# Tuning a nanobody against an HTH arsR-type domain-containing protein

The target is an HTH arsR-type domain-containing protein.

Target sequence: MDNKEIFNVFFREKPAMMLVELKNTKSEVYASSLAKTVDCTYSHVVKILQEMEKSGLVNFEKQGRLKLLTLTKTGSEIADHIDGIRMKL

Starting nanobody, numbered sequentially along the chain: QVQLQESGGGLVQPGGSLRLSCAASGSDFLIDTLGWYRQAPGKQREQVATIDLLEDTDYADSVKGRFTISRDNAKNTVYLQMNSLKPEDTAVYYCNALYLDERGKFEESWGQGTQVTVSS

The two are predicted to dock like this:
């Protein structure tokens, strides 16, 4: 896992808020369901999700035709820190 | 809700190629997974290929290396490039979409089908 890749996710609004959203839901979230809630293009959301998985912040699990997202330990910790920063602003 | 329209079927000789297209239309939807299925006379419908939101693909063993699925999200269109066609590929090919409607509820749509015939 590349610390530079994690840093890049942390300092971008859309990826940061997607991590917080994942943490604040009851576990198992479908990738498409999260994508529908984000105000940006399909391609952008797909790229963000792939970057988060590559950086070790989320896992994808295939369930039938759908992809479930779960936070990793690292992803959850980063989401906590992002949420803590938001609460100070 | 989402309507699917296939095109590109036809008659082709063994070893030939065809490219199928399927365009999705409707209001306020997000497509998770697109796929191609086929049904030969007297047989059950079978999955040929699928492609999901993250562009992860799955192919039937019988078509691996010969068929390629792709999607264009800007056009909500899925394609099936079929190369090295064999008589056993003869079937009606159906497009399928698994999508989220305006309420975020998963729905499924099927196309009407397009005939592919591989014959001398």
């Amino acid at each position: 896992m590349d610390n530079k890749e994690i840093f890049n996710v942390f300092f971008r609004e859309k990826p940061a808020m997607m991590l917080v959203e994942l943490k604040n839901t009851k576990s198992e979230v479908y990738a498409s369901s999260l994508a529908k809630t984000v105000d940006c293009t399909y391609s952008h959301v797909v790229k963000i999700l792939q970057e988060m998985e590559k950086s070790g912040l989320v896992n994808f699990e295939k369930q039938g035709r759908l992809k479930l997202l779960t936070l990793t330990k690292t992803g959850s910790e980063i989401a906590d820190h992002i949420d803590g920063i938001r609460m100070k602003l | 809700q989402v309507q699917l329209q296939e095109s590109g079927g036809g008659l082709v000789q063994p070893g030939g190629s065809l490219r199928l297209s399927c365009a999705a239309s409707g209001s306020d939807f997000l497509i998770d997974t697109l796929g191609w299925y086929r049904q030969a006379p007297g047989k059950q419908r079978e999955q040929v290929a699928t492609i999901d939101l993250l562009e992860d693909t799955d192919y039937a063993d019988s078509v691996k290396g010969r068929f390629t699925i792709s999607r264009d999200n800007a056009k909500n269109t899925v394609y099936l490039q079929m190369n090295s066609l064999k008589p056993e590929d003869t079937a009606v090919y159906y497009c399928n979409a698994l999508y989220l409607d305006e309420r975020g509820k998963f729905e499924e749509s099927w196309g009407q089908g397009t005939q592919v015939t591989v014959s001398s």

All structures and outcomes here are computed predictions, untested by experiment.

## The binding loops and target Y42, R65 and K67

Round 1. In the binder's CDR1 loop, I31 makes a backbone hydrogen bond with target Y42, while D58 in CDR2 grazes target K62. If we make I31W/D58N, do we lose affinity?

Result: Yes, predicted affinity falls, and the starting design remains the current lead. W31 only brushes Y42, N58 stays peripheral, and binder D28 loses its salt bridge to target K36. The bulky tryptophan may unsettle CDR1.

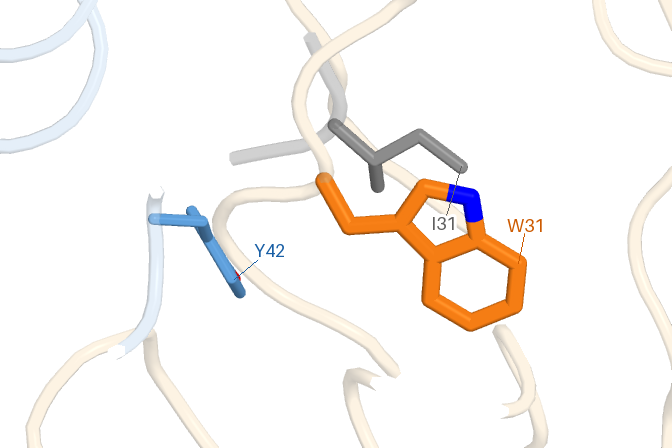
I31W beside target Y42, with the old side chain gray, the new one orange and the target's residues blue. Here and below, any dashes link polar atoms that lie close in one sampled model; the text counts only contacts that most of the models share.

Round 2. Binder D52 and E108 form salt bridges with target K67 and R65, respectively. What does D52E/E108D do to complex formation?

Result: It is predicted to be about unchanged, and the current lead stays. Both bridges survive, suggesting that these flexible, basic target side chains accommodate acids of either length.

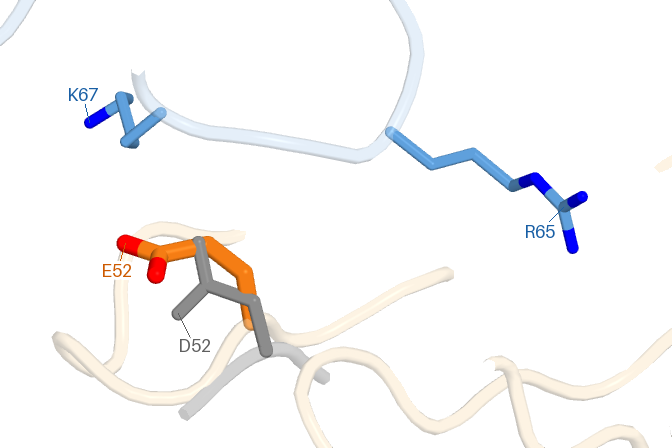
D52E with target R65 and K67.

Round 3. Binder F29 lightly touches target Y42, as binder G104 does target K36. Does F29D/G104A sacrifice binding strength?

Result: Yes, predicted strength drops. The nanobody shifts, with D29 bridging to target K62 and K67 and A104 meeting target F60. Binder D28 and L30 lose contacts, so the new charge pairs may come at the cost of CDR1's original fit.

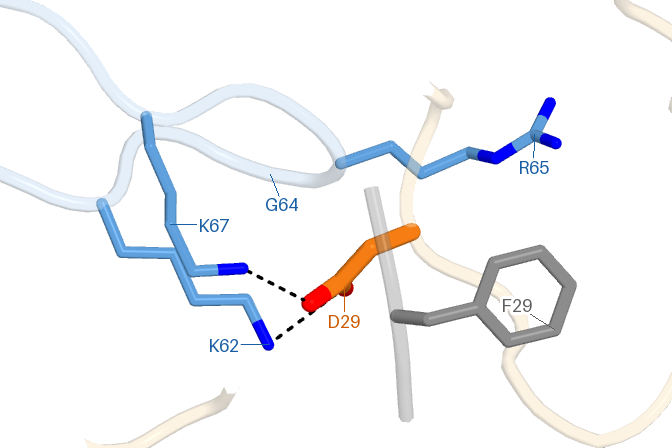
F29D with target K62, G64, R65 and K67, the old binder overlaid on the new pose.

Round 4. Binder L53 nestles among target A31, S32, Y42 and V46, and binder D56 forms a salt bridge with target K67. Is L53S/D56H predicted to strengthen or weaken binding?

Result: It is predicted to weaken it greatly. No reliable binding arrangement emerges, so there are no contacts to read. Giving up a hydrophobic side chain and a negative charge together is a plausible cause.

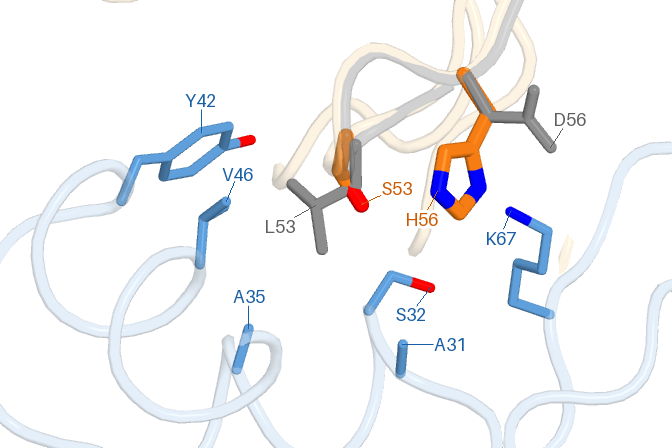
L53S/D56H overlaid on the earlier pose, with target A31, S32, A35, Y42, V46 and K67.

Round 5. Binder L53 occupies that same patch, while N96 in CDR3 hydrogen-bonds to target R65. What's the verdict on L53Y/N96D?

Result: Unfavourable, with weaker predicted binding. D96 gains a salt bridge to R65, but Y53 lacks the contact with target S32, and binder framework residue N73 leaves target Y42. Tyrosine may be too large to sit comfortably here.

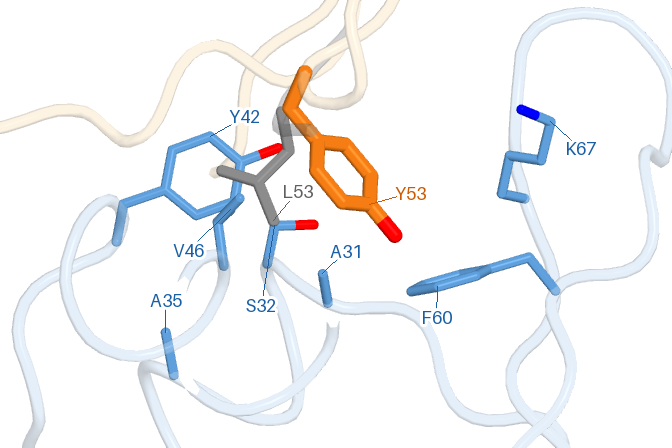
L53Y among target A31, S32, A35, Y42, V46, F60 and K67.

Round 6. Binder T33 rests against target R65 and hydrogen-bonds to its backbone, and binder G104 skims target K36. If we make T33D/G104N, do we lose affinity?

Result: No, predicted affinity is kept, though the substitutions are not carried forward. D33 trades the hydrogen bond for a salt bridge, and N104 leans on K36. Polar groups must shed water to pair up, which may cancel the benefit of the new contacts.

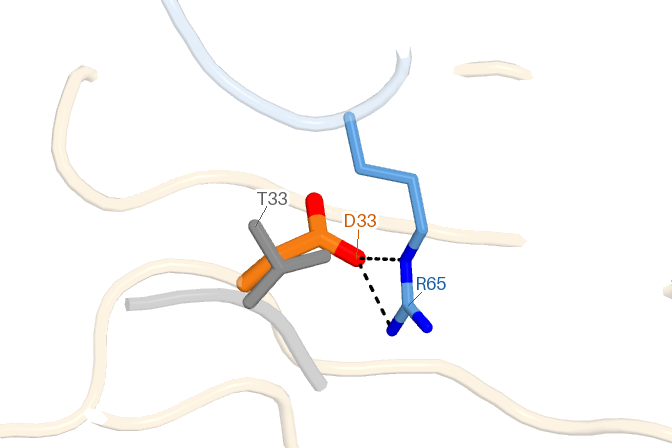
T33D beside target R65.

## Hydrophobic contacts around target F60 and L66

Round 7. Binder L54 lies against target V46, L49, F60 and K67, and binder D56 pairs with that same lysine. How does L54T/D56S affect complex formation?

Result: It is predicted to be strongly disfavoured, with no dependable placement of the nanobody. These small polar side chains probably replace neither leucine's nonpolar surface nor aspartate's charge.

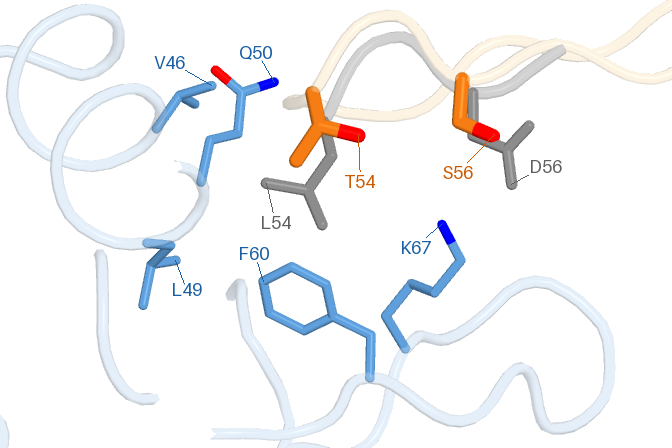
L54T/D56S overlaid on the earlier pose, with target V46, L49, Q50, F60 and K67.

Round 8. Binder F29 makes only glancing contact with target Y42, while binder L98 sits against target R65 and L66. Does F29M/L98D sacrifice binding strength?

Result: Yes, predicted strength falls sharply, and the bound structure is uncertain. A short, charged side chain next to L66 is a likely problem, although this round cannot separate the two substitutions.

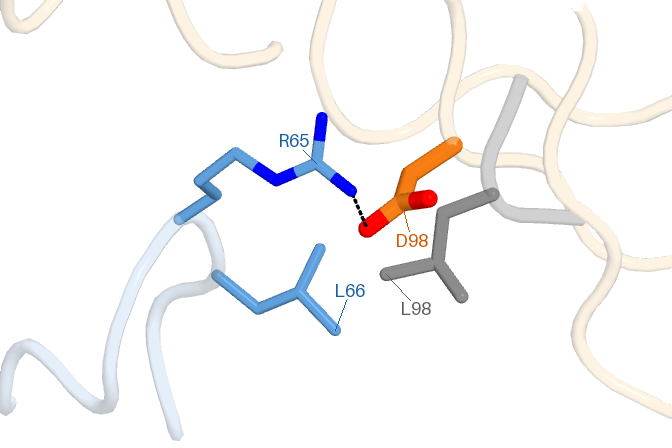
L98D with target R65 and L66.

## CDR1 and CDR3 along target S32 to T37

Round 9. Binder D32 touches target S32 and L66 and hydrogen-bonds to the serine, while binder G104 just reaches target K36. Is D32E/G104R predicted to strengthen or weaken binding?

Result: It is predicted to strengthen it, and this variant becomes the current lead. E32 keeps the old contacts and adds a hydrogen bond to the backbone of target S32. R104 lies along K36 and hydrogen-bonds to target T37. Extra reach may help at either position or both.

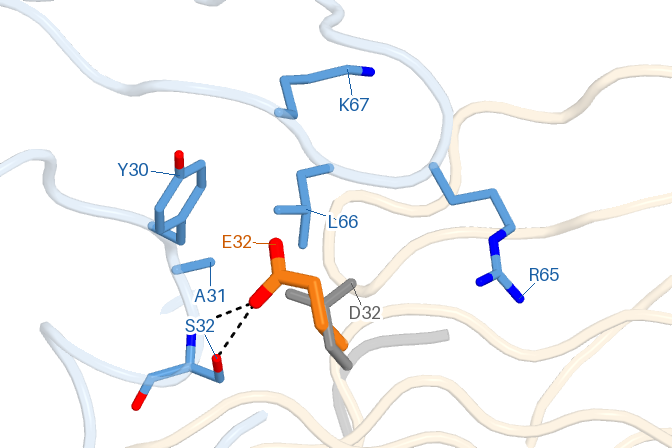
D32E among target Y30, A31, S32, R65, L66 and K67.

Round 10. In the current lead, L30 contacts target S32, K36 and Y42, and T33 hydrogen-bonds to the backbone of target R65. What's the verdict on L30D/T33S?

Result: Unfavourable, as modelled binding weakens. D30 hydrogen-bonds to Y42 and S33 of the binder to R65, but binder positions 30 and 104 no longer rest on K36, and binder L100 leaves target S32. The polar contacts apparently do not repay the lost packing.

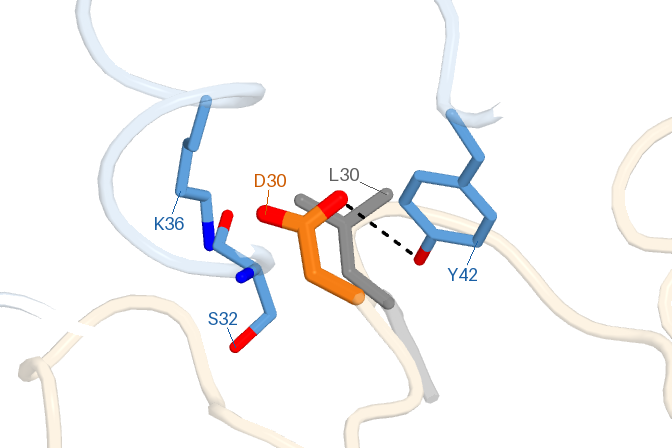
L30D with target S32, K36 and Y42.

Round 11. Binder F29 grazes target Y42, and binder R104 engages target K36 and T37. If we make F29E/R104H, do we lose affinity?

Result: No, computed affinity is about the same, and the current lead stands. H104 has no persistent partner, while E29 takes over the K36 salt bridge from binder D28 and adds a backbone hydrogen bond with Y42. Gains may offset losses, or the arginine may contribute little.

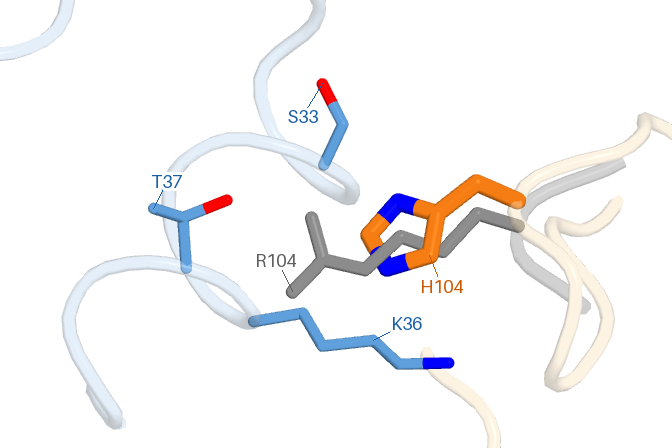
R104H with target S33, K36 and T37.

## CDR2 and CDR3 across the target's helix and strands

Round 12. Binder L54 covers target V46, L49, F60 and K67, and binder F106 rests on target Y30 and L66. What should we expect of complex formation with L54E/F106L?

Result: It is predicted to be heavily disfavoured, and no convincing docked arrangement appears. Placing a charge on a largely hydrophobic patch is probably costly, and losing the ring at binder position 106 may add to the cost.

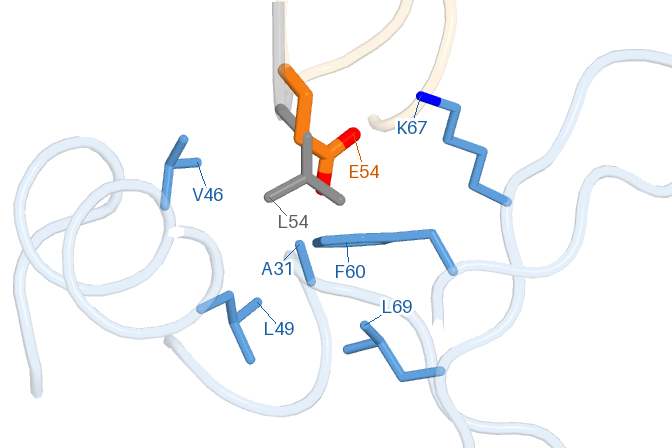
L54E among target A31, V46, L49, F60, K67 and L69.

Round 13. Binder L53 touches target A31, S32, Y42 and V46, while binder L98 touches target R65 and L66. Does L53W/L98E sacrifice binding strength?

Result: Yes, binding is predicted to be weaker. W53 leaves S32 and Y42 for target L49, F60 and L69, and binder L54 loses V46, which suggests that tryptophan crowds its neighbour. E98 keeps both partners and adds a salt bridge to R65, though its charge may suit L66 poorly.

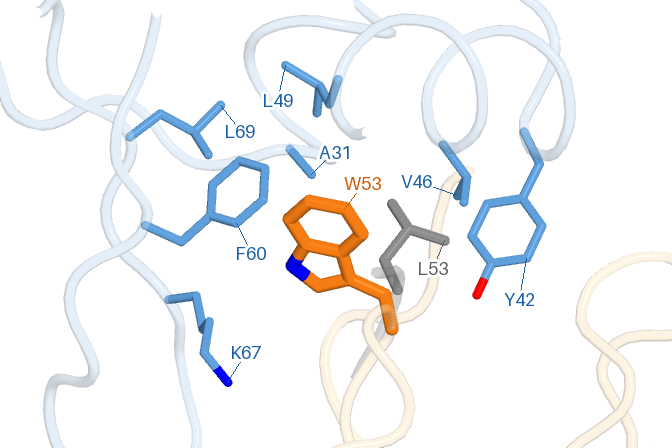
L53W among target A31, Y42, V46, L49, F60, K67 and L69.

Round 14. Binder D56 lies against target K67 in a salt bridge, and binder E102 sits at the fringe of target K36. Is D56I/E102Q predicted to strengthen or weaken binding?

Result: Neither; predicted binding stays about the same, so the current lead is retained. I56 contacts target F60 and K67, perhaps making up for the bridge with nonpolar packing. The charge looks replaceable, which hints that binder positions 53 and 54 matter more in rounds 4 and 7.

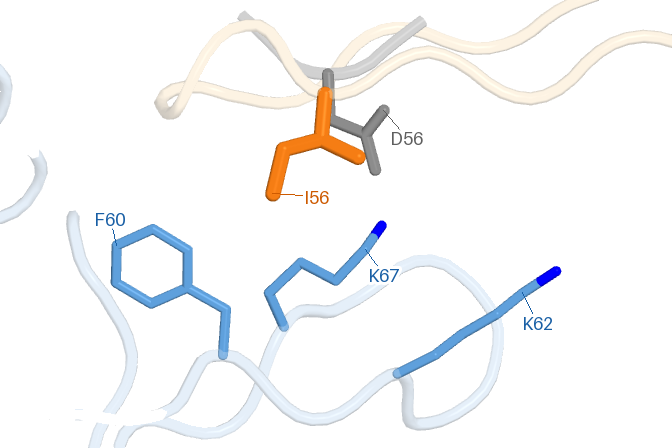
D56I with target F60, K62 and K67.

Round 15. Binder L98 presses against target R65 and L66, and binder E108 pairs with the charge of R65. What's the verdict on L98D/E108D?

Result: Very unfavourable, with much weaker predicted binding. Both aspartates form salt bridges to R65, yet binder L100 and R104 lose their packing against target S32 and K36, respectively. Since E108D is tolerated in round 2 and L98D also features in round 8's large drop, replacing the leucine is the likelier cause.

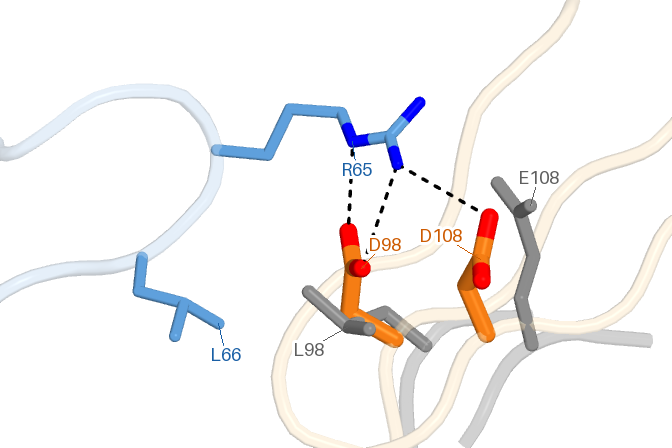
L98D/E108D with target R65 and L66.

Round 16. Binder D52 bridges to target K67, and binder F106 spans target Y30 and L66. If we make D52G/F106V, do we lose affinity?

Result: Yes, affinity is expected to fall. G52 makes no lasting contact, V106 reaches only L66, and binder L54 slips off K67. Trimming both side chains probably leaves too little to hold these parts of the target.

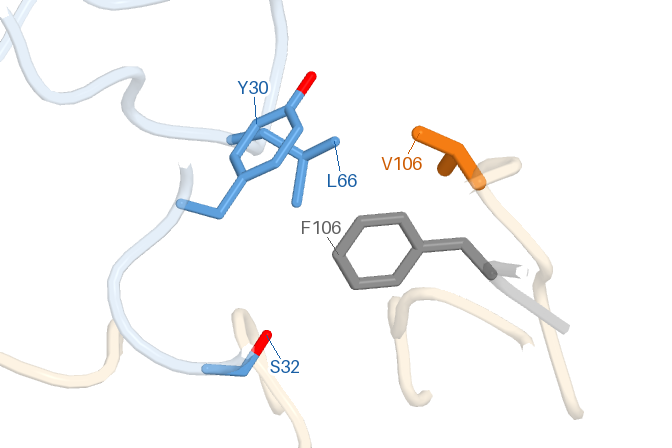
F106V with target Y30, S32 and L66.

Round 17. Binder L53 meets target A31, S32, Y42 and V46, and its neighbour L54 meets target V46, L49, F60 and K67. What does L53V/L54F do to complex formation?

Result: It is predicted to be strongly favoured, making this variant the current lead. V53 keeps Y42 and V46, while F54 holds all of leucine's partners and adds target Q50. Binder E32 also gains a hydrogen bond to the backbone of target A31. The compact valine may give the ring room to cover the patch, but neither substitution is tested alone.

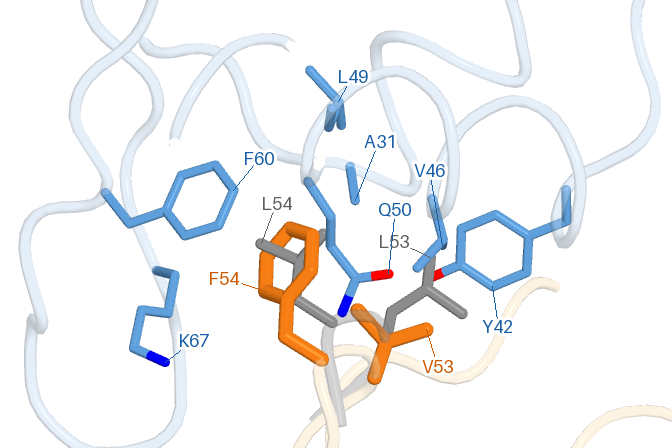
L53V/L54F among target A31, Y42, V46, L49, Q50, F60 and K67.

Round 18. Binder I31 has a backbone hydrogen bond with target Y42, and binder F54 covers target V46, L49, Q50, F60 and K67. Does I31V/F54D sacrifice binding strength?

Result: Yes, predicted strength declines, and the current lead holds. V31 preserves the backbone bond. D54 forms a salt bridge to K67 but abandons V46, L49 and Q50 and sits near the negative charge of target E53. Lost hydrophobic contact and repulsion are the likely reasons.

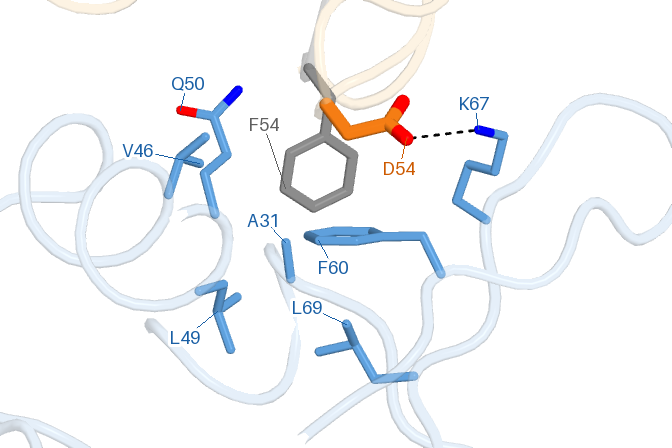
F54D among target A31, V46, L49, Q50, F60, K67 and L69.

## The whole interface

The best design comes from round 17. It carries D32E/L53V/L54F/G104R, has a confidently modelled interface and is predicted to bind far better than the starting nanobody.

Final sequence: QVQLQESGGGLVQPGGSLRLSCAASGSDFLIETLGWYRQAPGKQREQVATIDVFEDTDYADSVKGRFTISRDNAKNTVYLQMNSLKPEDTAVYYCNALYLDERRKFEESWGQGTQVTVSS

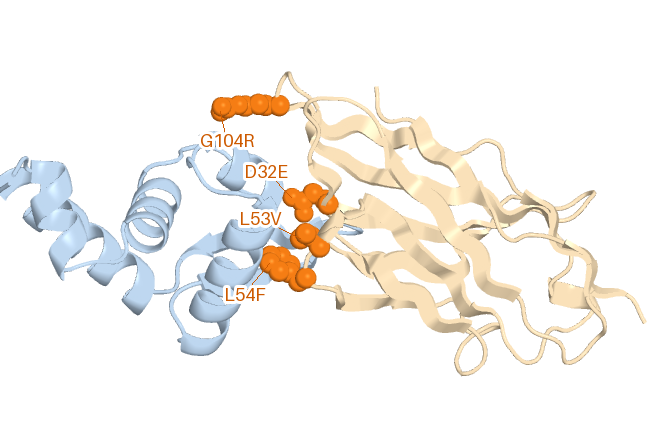
The final complex, with the target pale blue, the binder pale orange and side chains that differ from the start as orange spheres.

Because the substitutions come in pairs, preferences at single positions are inferences. The predictions most clearly favour hydrophobic CDR2 residues over target Y42, V46, L49 and F60, ideally a compact valine at binder position 53 beside phenylalanine at 54. They also favour keeping binder L98 and F106 against target L66, and binder L30 against target K36 and Y42.

Around this core, the predictions favour glutamate at binder position 32, reaching the backbone of target A31 and S32, together with arginine at 104, although the arginine looks replaceable. Acids of either length at binder positions 52 and 108 suit target K67 and R65, and position 56 accepts aspartate or isoleucine.

They argue against large aromatics at binder positions 31 and 53, small polar residues at 53 and 54, and acids at 30, 54 and 98. Although this site is rich in lysine and arginine, variants that trade a core hydrophobic residue for a salt bridge are consistently predicted to bind more weakly.